Biochemist: What surface does the binder cover on this Streptomyces acyl carrier protein?

Structural biologist: A mostly helical, strongly acidic face, with an exposed leucine and phenylalanine among the carboxylates. The minibinder lays its first and third helices across it. All the structures and binding effects we discuss are computed predictions, not measurements.

Biochemist: Here is the target sequence: MNQLTYTDLKALILACRSDLEELFESGDLSDTTFDEIDFDSLSRTELAEKINDSSGKEIPDDIVFEAATPRVLLEKVNAYLTGT

And the starting binder, our working design: PSLLELYRYRREVDDIFKEVPDPREAVRLIKEIYREIDNGEADDEEAAEYKEKLLKQIRRIIRYLLRKARELEREEALNNN

Predicted complex (target, then binder):
């Protein structure tokens, strides 16, 4: 099983919201909440589909909608991919 | 609907998702929006492509909220017994 890196996740987020590129370049957003960057529920579903495509697995809805930050999302996705 | 109208529906869905605390009521409201989108013909090809994408996203949101609704009903049944 392959795990995602933060760089992988950042690329997928930017594929959903390319307007965030400068913000991600200006600093580490791993602990910034998705609410703070206006990454809404519809964007979360798009990100989930991109993660599913990359990993070959369907990420559970709880992870998709309840992870507050990129760091938490990455940790929960990787936990799922390696030991669900 | 036009592309602009589809983005307005998107906003309405997200507003319900984040503002309506009872998942049963949120599902009811979001299903109404889903039907309005689904019943309307897209005004052009760009809107048609976005309509299909948006309906898929809303279905996943409904799936999540339905599970939360079942959890809430289970919790209420346990507390009443």
């Amino acid at each position: 099983m392959n795990q995602l890196t933060y760089t992988d996740l950042k690329a997928l987020i930017l594929a959903c919201r390319s307007d965030l590129e400068e913000l991600f370049e200006s600093g580490d957003l791993s602990d910034t909440t998705f609410d703070e960057i206006d990454f809404d529920s519809l964007s979360r579903t798009e990100l989930a589909e991109k993660i599913n495509d990359s990993s070959g697995k369907e990420i559970p809805d709880d992870i998709v909608f309840e992870a507050a930050t990129p760091r938490v999302l990455l940790e929960k996705v990787n936990a799922y991919l390696t030991g669900t | 609907p036009s592309l602009l109208e589809l983005y307005r529906y998107r906003r309405e869905v997200d507003d319900i998702f984040k503002e309506v605390p009872d998942p049963r009521e949120a599902v009811r409201l979001i299903k109404e929006i889903y039907r309005e989108i689904d019943n309307g013909e897209a005004d052009d090809e760009e809107a048609a492509e976005y309509k299909e994408k948006l309906l898929k996203q809303i279905r996943r949101i409904i799936r999540y909220l339905l599970r939360k609704a079942r959890e809430l009903e289970r919790e209420e049944a346990l507390n009443n017994n």

Is swapping the binder's arginine 10 to histidine predicted to strengthen or weaken binding?

Structural biologist: Predicted to weaken it greatly. Arg10, on the first helix, forms a salt bridge with the target's Asp40, lies against Leu42 and hydrogen-bonds to Ser43. Histidine keeps Leu42, but has only a hydrogen bond to Asp40 and loses Ser43. It probably lacks the reach and charge this spot needs.

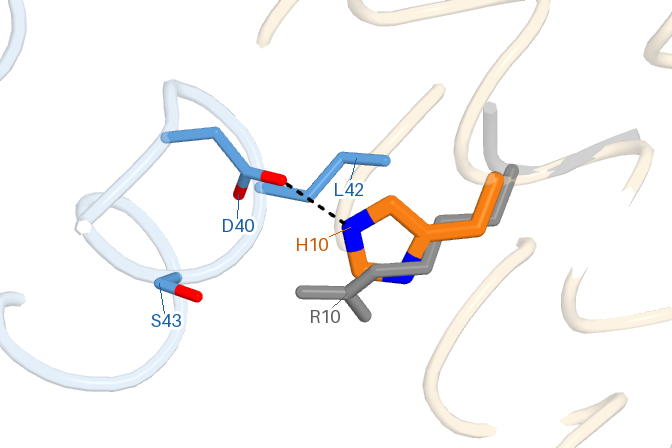
Arginine 10 to histidine, with the old side chain gray, the new one orange, and the target's Asp40, Leu42 and Ser43 blue. These views use one predicted model apiece and draw its polar contacts as dashes; a bond that most other predictions lack is treated as absent in the text.

Biochemist: Is arginine 67 to glutamine likely to make the binder stickier?

Structural biologist: Yes, likely stickier. On the third helix, Arg67's salt bridge with the target's Asp62 becomes a hydrogen bond from the glutamine. A neutral partner seems to suffice there, though the contacts don't explain why it does better. Gln67 joins the working design.

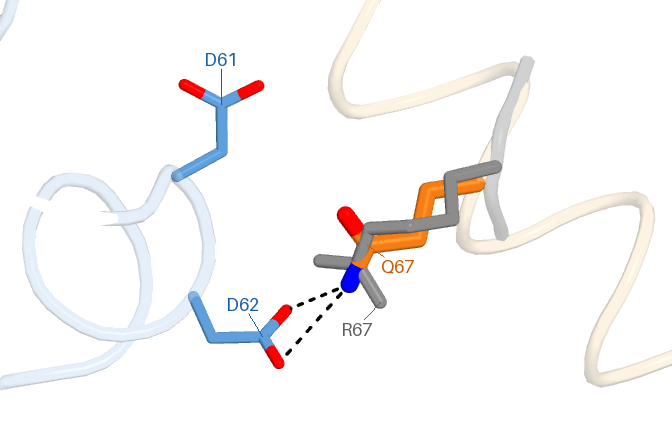
Arginine 67 to glutamine, near the target's Asp61 and Asp62.

Biochemist: Relative to that design, would aspartate 14 to histidine be expected to raise or lower binding?

Structural biologist: Lower it a lot, most likely. Asp14, on the first helix, sits against the target's Asp40 despite their like charges, and hydrogen-bonds to Ser41's side chain and backbone. Histidine still touches Asp40 but loses those bonds, and the binder's Arg60 loses its salt bridge to the target's Glu49. The ring may be too bulky here.

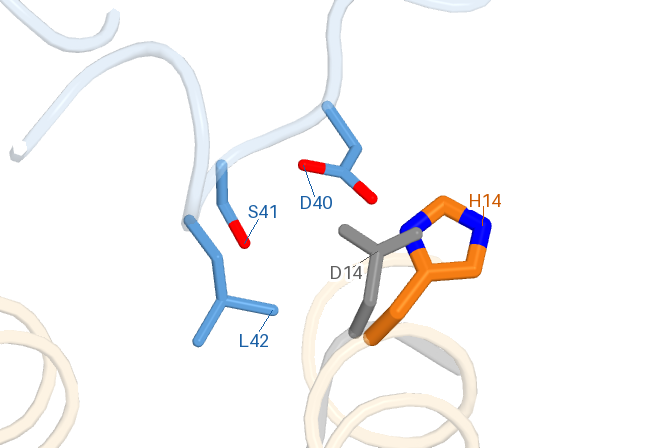
Aspartate 14 to histidine, beside the target's Asp40, Ser41 and Leu42.

Biochemist: Is isoleucine 61 to leucine something I'd regret ordering?

Structural biologist: Probably; predicted binding gets worse. Ile61, on the third helix, nestles among the target's Ser41, Leu42, Thr45 and Phe65. Leucine keeps only Ser41 and Phe65. The binder's Val13 picks up Leu42, but its Phe17, Gln57 and Arg60 lose the target's Phe65, Thr45 and Glu49, respectively. With hydrophobicity so similar, I suspect the branching matters.

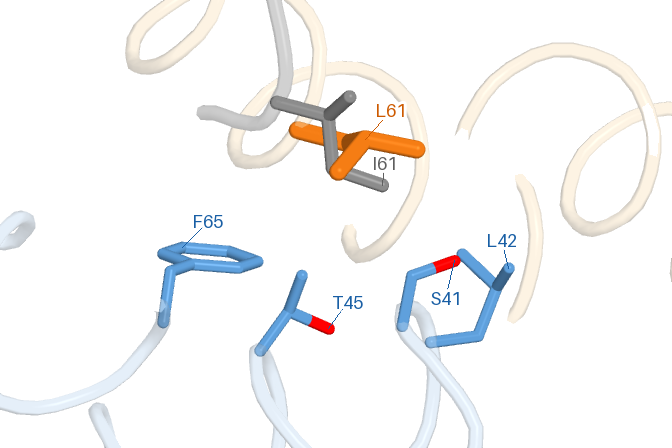
Isoleucine 61 to leucine, with the target's Ser41, Leu42, Thr45 and Phe65.

Biochemist: Does phenylalanine 17 to histidine make this a weaker binder?

Structural biologist: Yes, far weaker in the prediction. Phe17 reaches from the first helix to the target's Ser41 and Phe65. The mutant has no reliably modelled binding position, so I can't describe new contacts. A smaller, more polar ring presumably covers the hydrophobic patch poorly.

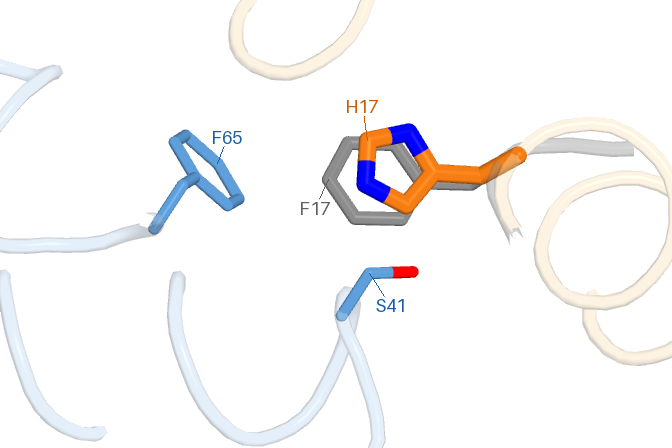
Phenylalanine 17 to histidine, with the mutant overlaid on the earlier design's pose beside the target's Ser41 and Phe65.

Biochemist: Any binding penalty from aspartate 14 to serine?

Structural biologist: None; it's a predicted bonus. Serine gives up the aspartate's bonds to the target's Ser41, but stays against Asp40 and hydrogen-bonds to it, replacing a like-charge pairing. The binder's Val13 also gains contact with the target's Leu42, and its Lys18 gains a salt bridge to Asp38. Histidine removed the negative charge too, so serine's small size and hydroxyl probably matter. The working design now carries Ser14 and Gln67.

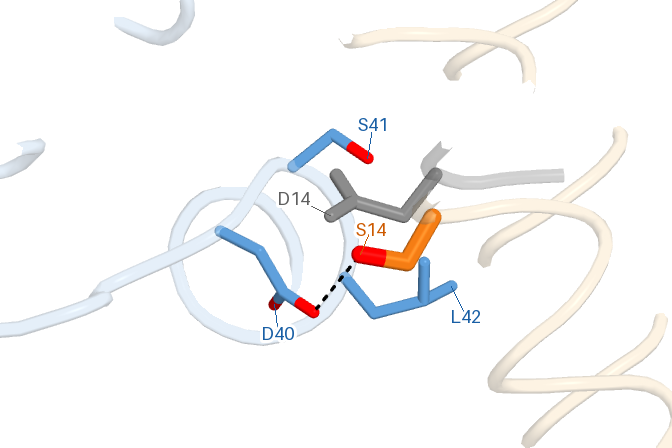
Aspartate 14 to serine, next to the target's Asp40, Ser41 and Leu42.

Biochemist: Is arginine 10 to alanine predicted to strengthen or weaken binding?

Structural biologist: Predicted to weaken it sharply. Arginine's hold on the target's Asp40, Leu42 and Ser43 disappears, alanine makes no lasting contact, and the binder sits differently. That suggests Arg10 helps set the binder's position.

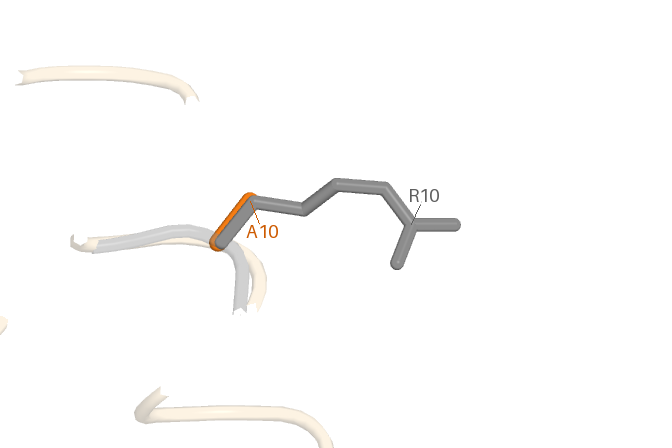
Arginine 10 to alanine, with the earlier binder overlaid on the mutant's pose and no target residue near enough to draw.

Biochemist: Is arginine 60 to lysine likely to make it stickier?

Structural biologist: No, likely about unchanged. In the working design, Arg60 on the third helix hydrogen-bonds to the backbone of the target's Ile59, pairs with Asp61 and rests on Phe65. Lysine trades all that for contact with Thr45. Keeping a positive charge near an acidic surface may be enough, but the contacts don't explain the tolerance. Arg60 stays.

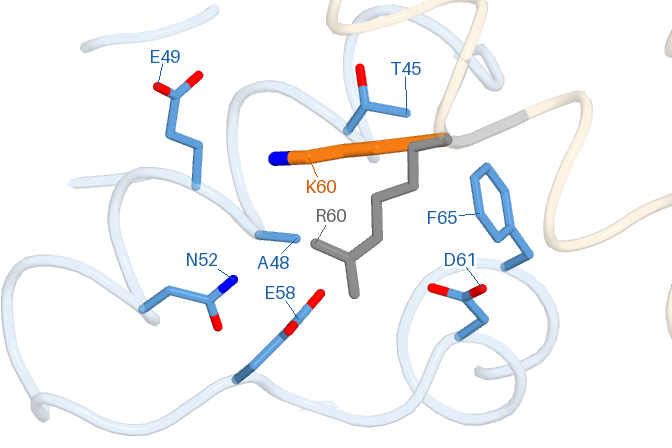
Arginine 60 to lysine, among target residues including Thr45, Glu49, Asp61 and Phe65.

Biochemist: Would valine 13 to glutamine be expected to raise or lower binding?

Structural biologist: Lower it substantially, most likely. Val13, on the first helix, leans on the target's Leu42. Glutamine finds no stable partner on the target, and the binder adopts another pose. A longer, polar side chain seems a poor neighbor for that leucine.

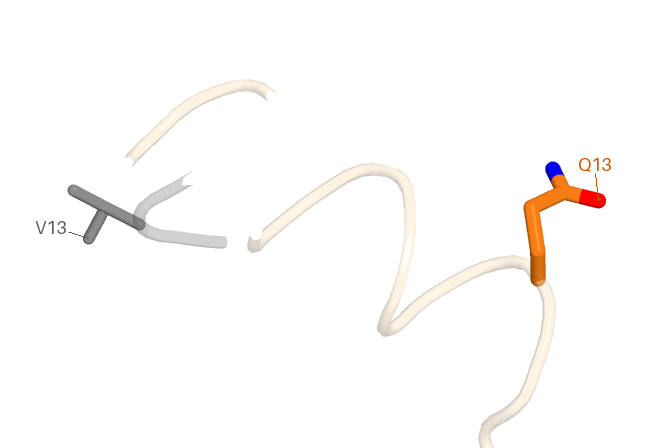
Valine 13 to glutamine, with the earlier binder overlaid on the mutant's pose and no target residue within drawing range.

Biochemist: Would I regret ordering isoleucine 61 to tyrosine?

Structural biologist: Probably; predicted binding gets much worse. Like leucine, tyrosine keeps the target's Ser41 and Phe65 but loses Leu42 and Thr45. The binder's Phe17 also comes off the target's Phe65, and its Gln57 off Leu42. The large ring plausibly disrupts the fit of its neighbors.

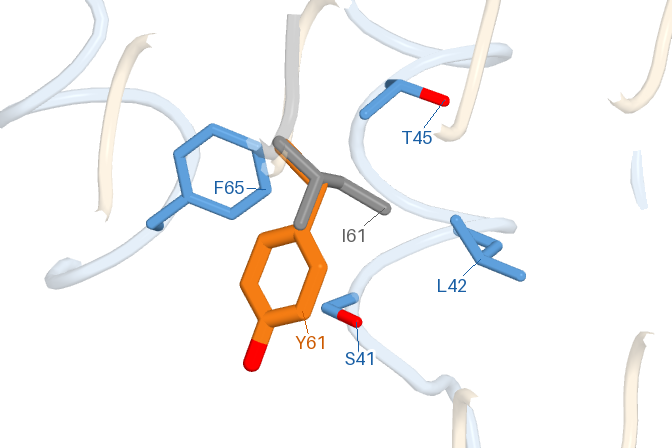
Isoleucine 61 to tyrosine, with the target's Ser41, Leu42, Thr45 and Phe65.

Biochemist: Might isoleucine 61 to lysine make this a weaker binder?

Structural biologist: Yes, it's predicted to be much weaker. Where isoleucine fits against the target's Leu42, Phe65 and their neighbors, lysine yields no trustworthy arrangement of the complex. Although the target is acidic, this spot is largely nonpolar, and burying a charge there is probably costly.

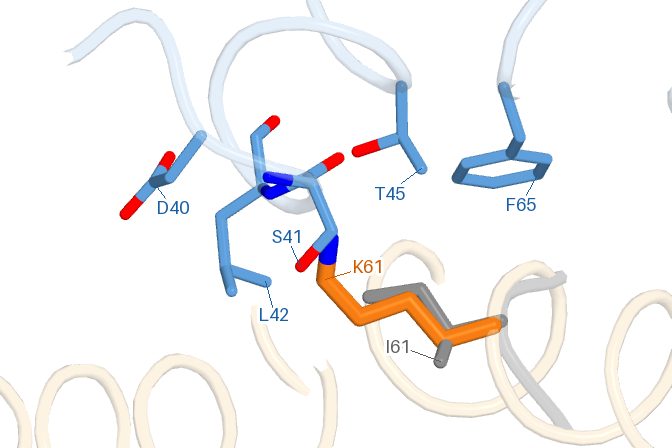
Isoleucine 61 to lysine, with the mutant overlaid on the earlier design's pose near the target's Asp40, Ser41, Leu42, Thr45 and Phe65.

Biochemist: Any penalty from arginine 63 to isoleucine?

Structural biologist: Yes, a predicted penalty. Arg63, on the third helix, forms salt bridges with the target's Glu58 and Asp61, whereas isoleucine merely grazes Asp61. The binder's Lys18 and Arg60 also lose the target's Asp38 and Phe65, respectively. A hydrocarbon side chain has little to offer carboxylates, which may account for the loss.

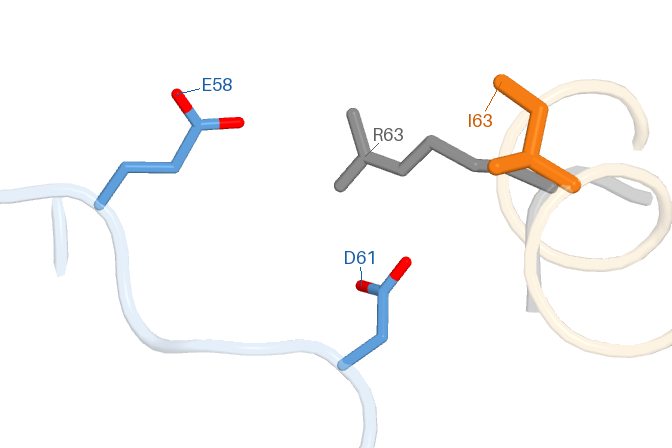
Arginine 63 to isoleucine, facing the target's Glu58 and Asp61.

Biochemist: Is arginine 63 to lysine predicted to strengthen or weaken binding?

Structural biologist: Predicted to weaken it severely. Lysine keeps the salt bridge to the target's Asp61 but loses Glu58. Arginine's broad guanidinium group seems better able to span these acids, so charge alone isn't enough. The contacts don't explain why lysine fares worse than isoleucine.

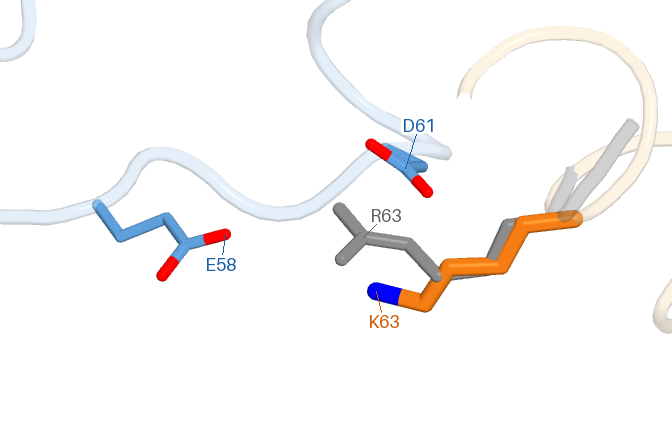
Arginine 63 to lysine, facing the target's Glu58 and Asp61.

Biochemist: Is lysine 68 to glutamine likely to make the binder stickier?

Structural biologist: No, likely less sticky. Lys68, on the third helix, forms a salt bridge with the target's Glu66, which glutamine only brushes. The binder's Gln67 also loses its hydrogen bond to the target's Asp62. Unlike its neighbor, position 68 appears to need the charge.

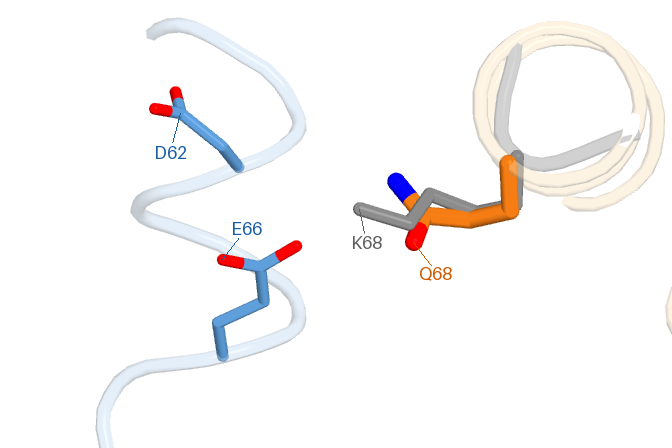
Lysine 68 to glutamine, near the target's Asp62 and Glu66.

Biochemist: Would arginine 10 to glutamate be expected to raise or lower binding?

Structural biologist: Lower it steeply, most likely. The contacts with the target's Asp40, Leu42 and Ser43 vanish, with nothing steady in their place, and the pose changes. Repulsion from Asp40 could contribute, but alanine also shifts the pose, so losing arginine may be enough.

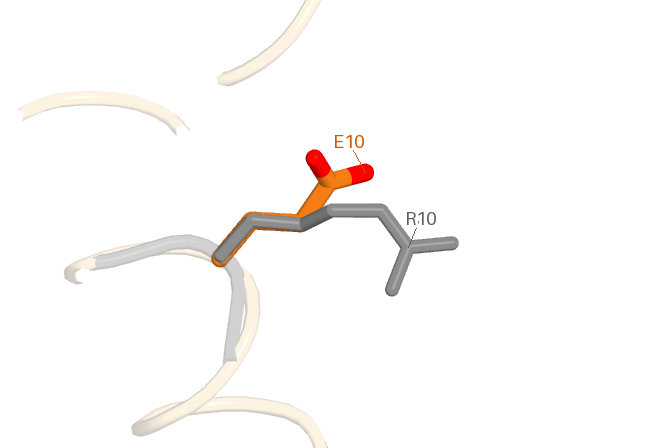
Arginine 10 to glutamate, with the earlier binder overlaid on the mutant's pose and no target residue close enough to show.

Biochemist: Is lysine 68 to aspartate a mutant I'd regret ordering?

Structural biologist: Probably; predicted binding gets far worse. The salt bridge to the target's Glu66 goes, and aspartate holds no consistent contact. The binder's Gln67 and Lys18 also lose the target's Asp62 and Asp38, respectively. Reversing the charge costs more than neutralizing it, as you'd expect if Glu66 repels the aspartate.

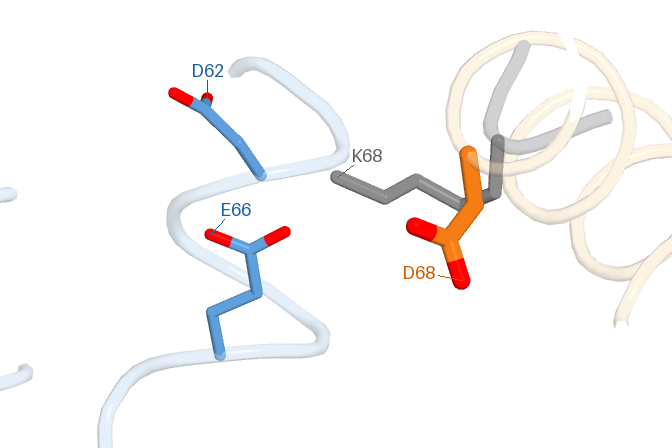
Lysine 68 to aspartate, near the target's Asp62 and Glu66.

Biochemist: Does lysine 18 to tyrosine make it a weaker binder?

Structural biologist: Yes, much weaker, as modelled. Lys18, on the first helix, pairs with Asp38 in a target loop. Tyrosine loses that salt bridge and just skims the target's Asp35. The binder's Arg60 gains contact with the target's Thr45, apparently without compensating. That acidic loop seems to prefer a positive charge to a ring.

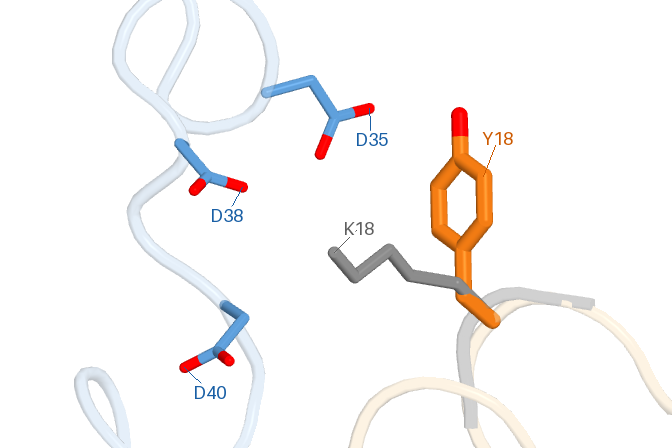
Lysine 18 to tyrosine, beside the target's Asp35, Asp38 and Asp40.

Biochemist: Which design comes out best overall?

Structural biologist: The one combining arginine 67 to glutamine with aspartate 14 to serine. It is predicted to bind far better than the start, with a confidently modelled interface. Its sequence is: PSLLELYRYRREVSDIFKEVPDPREAVRLIKEIYREIDNGEADDEEAAEYKEKLLKQIRRIIRYLLQKARELEREEALNNN

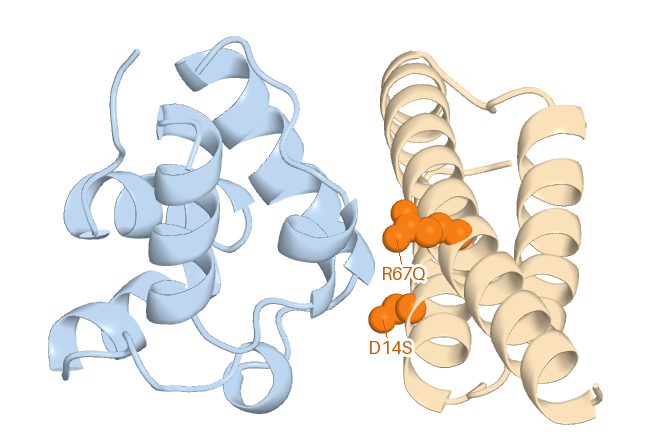
The whole final complex, with the target pale blue, the binder pale orange, and the changed side chains, Ser14 and Gln67, as orange spheres.

Biochemist: So what does this target want from a binder?

Structural biologist: The predictions favor a closely fitted nonpolar center, with the binder's Val13, Phe17 and Ile61 covering the target's Leu42 and Phe65. They disfavor polar swaps there, and position 61 prefers isoleucine even to leucine.

Around that center, they favor positive side chains matched to particular target acids: Arg10 to Asp40, Lys18 to Asp38, Arg63 to Glu58 and Asp61, and Lys68 to Glu66. Position 60 accepts arginine or lysine. The binder's Lys53, Lys56, Gln57 and Tyr64 also contact the target, but no mutant tests them.

Neutral hydrogen-bonding groups are favored elsewhere: a small serine at binder position 14, facing the target's Asp40, and glutamine at 67, facing Asp62. The things to avoid, on these predictions, are acids facing the target's acids, rings at 14, 18 or 61, a buried charge, and assuming lysine can always replace arginine.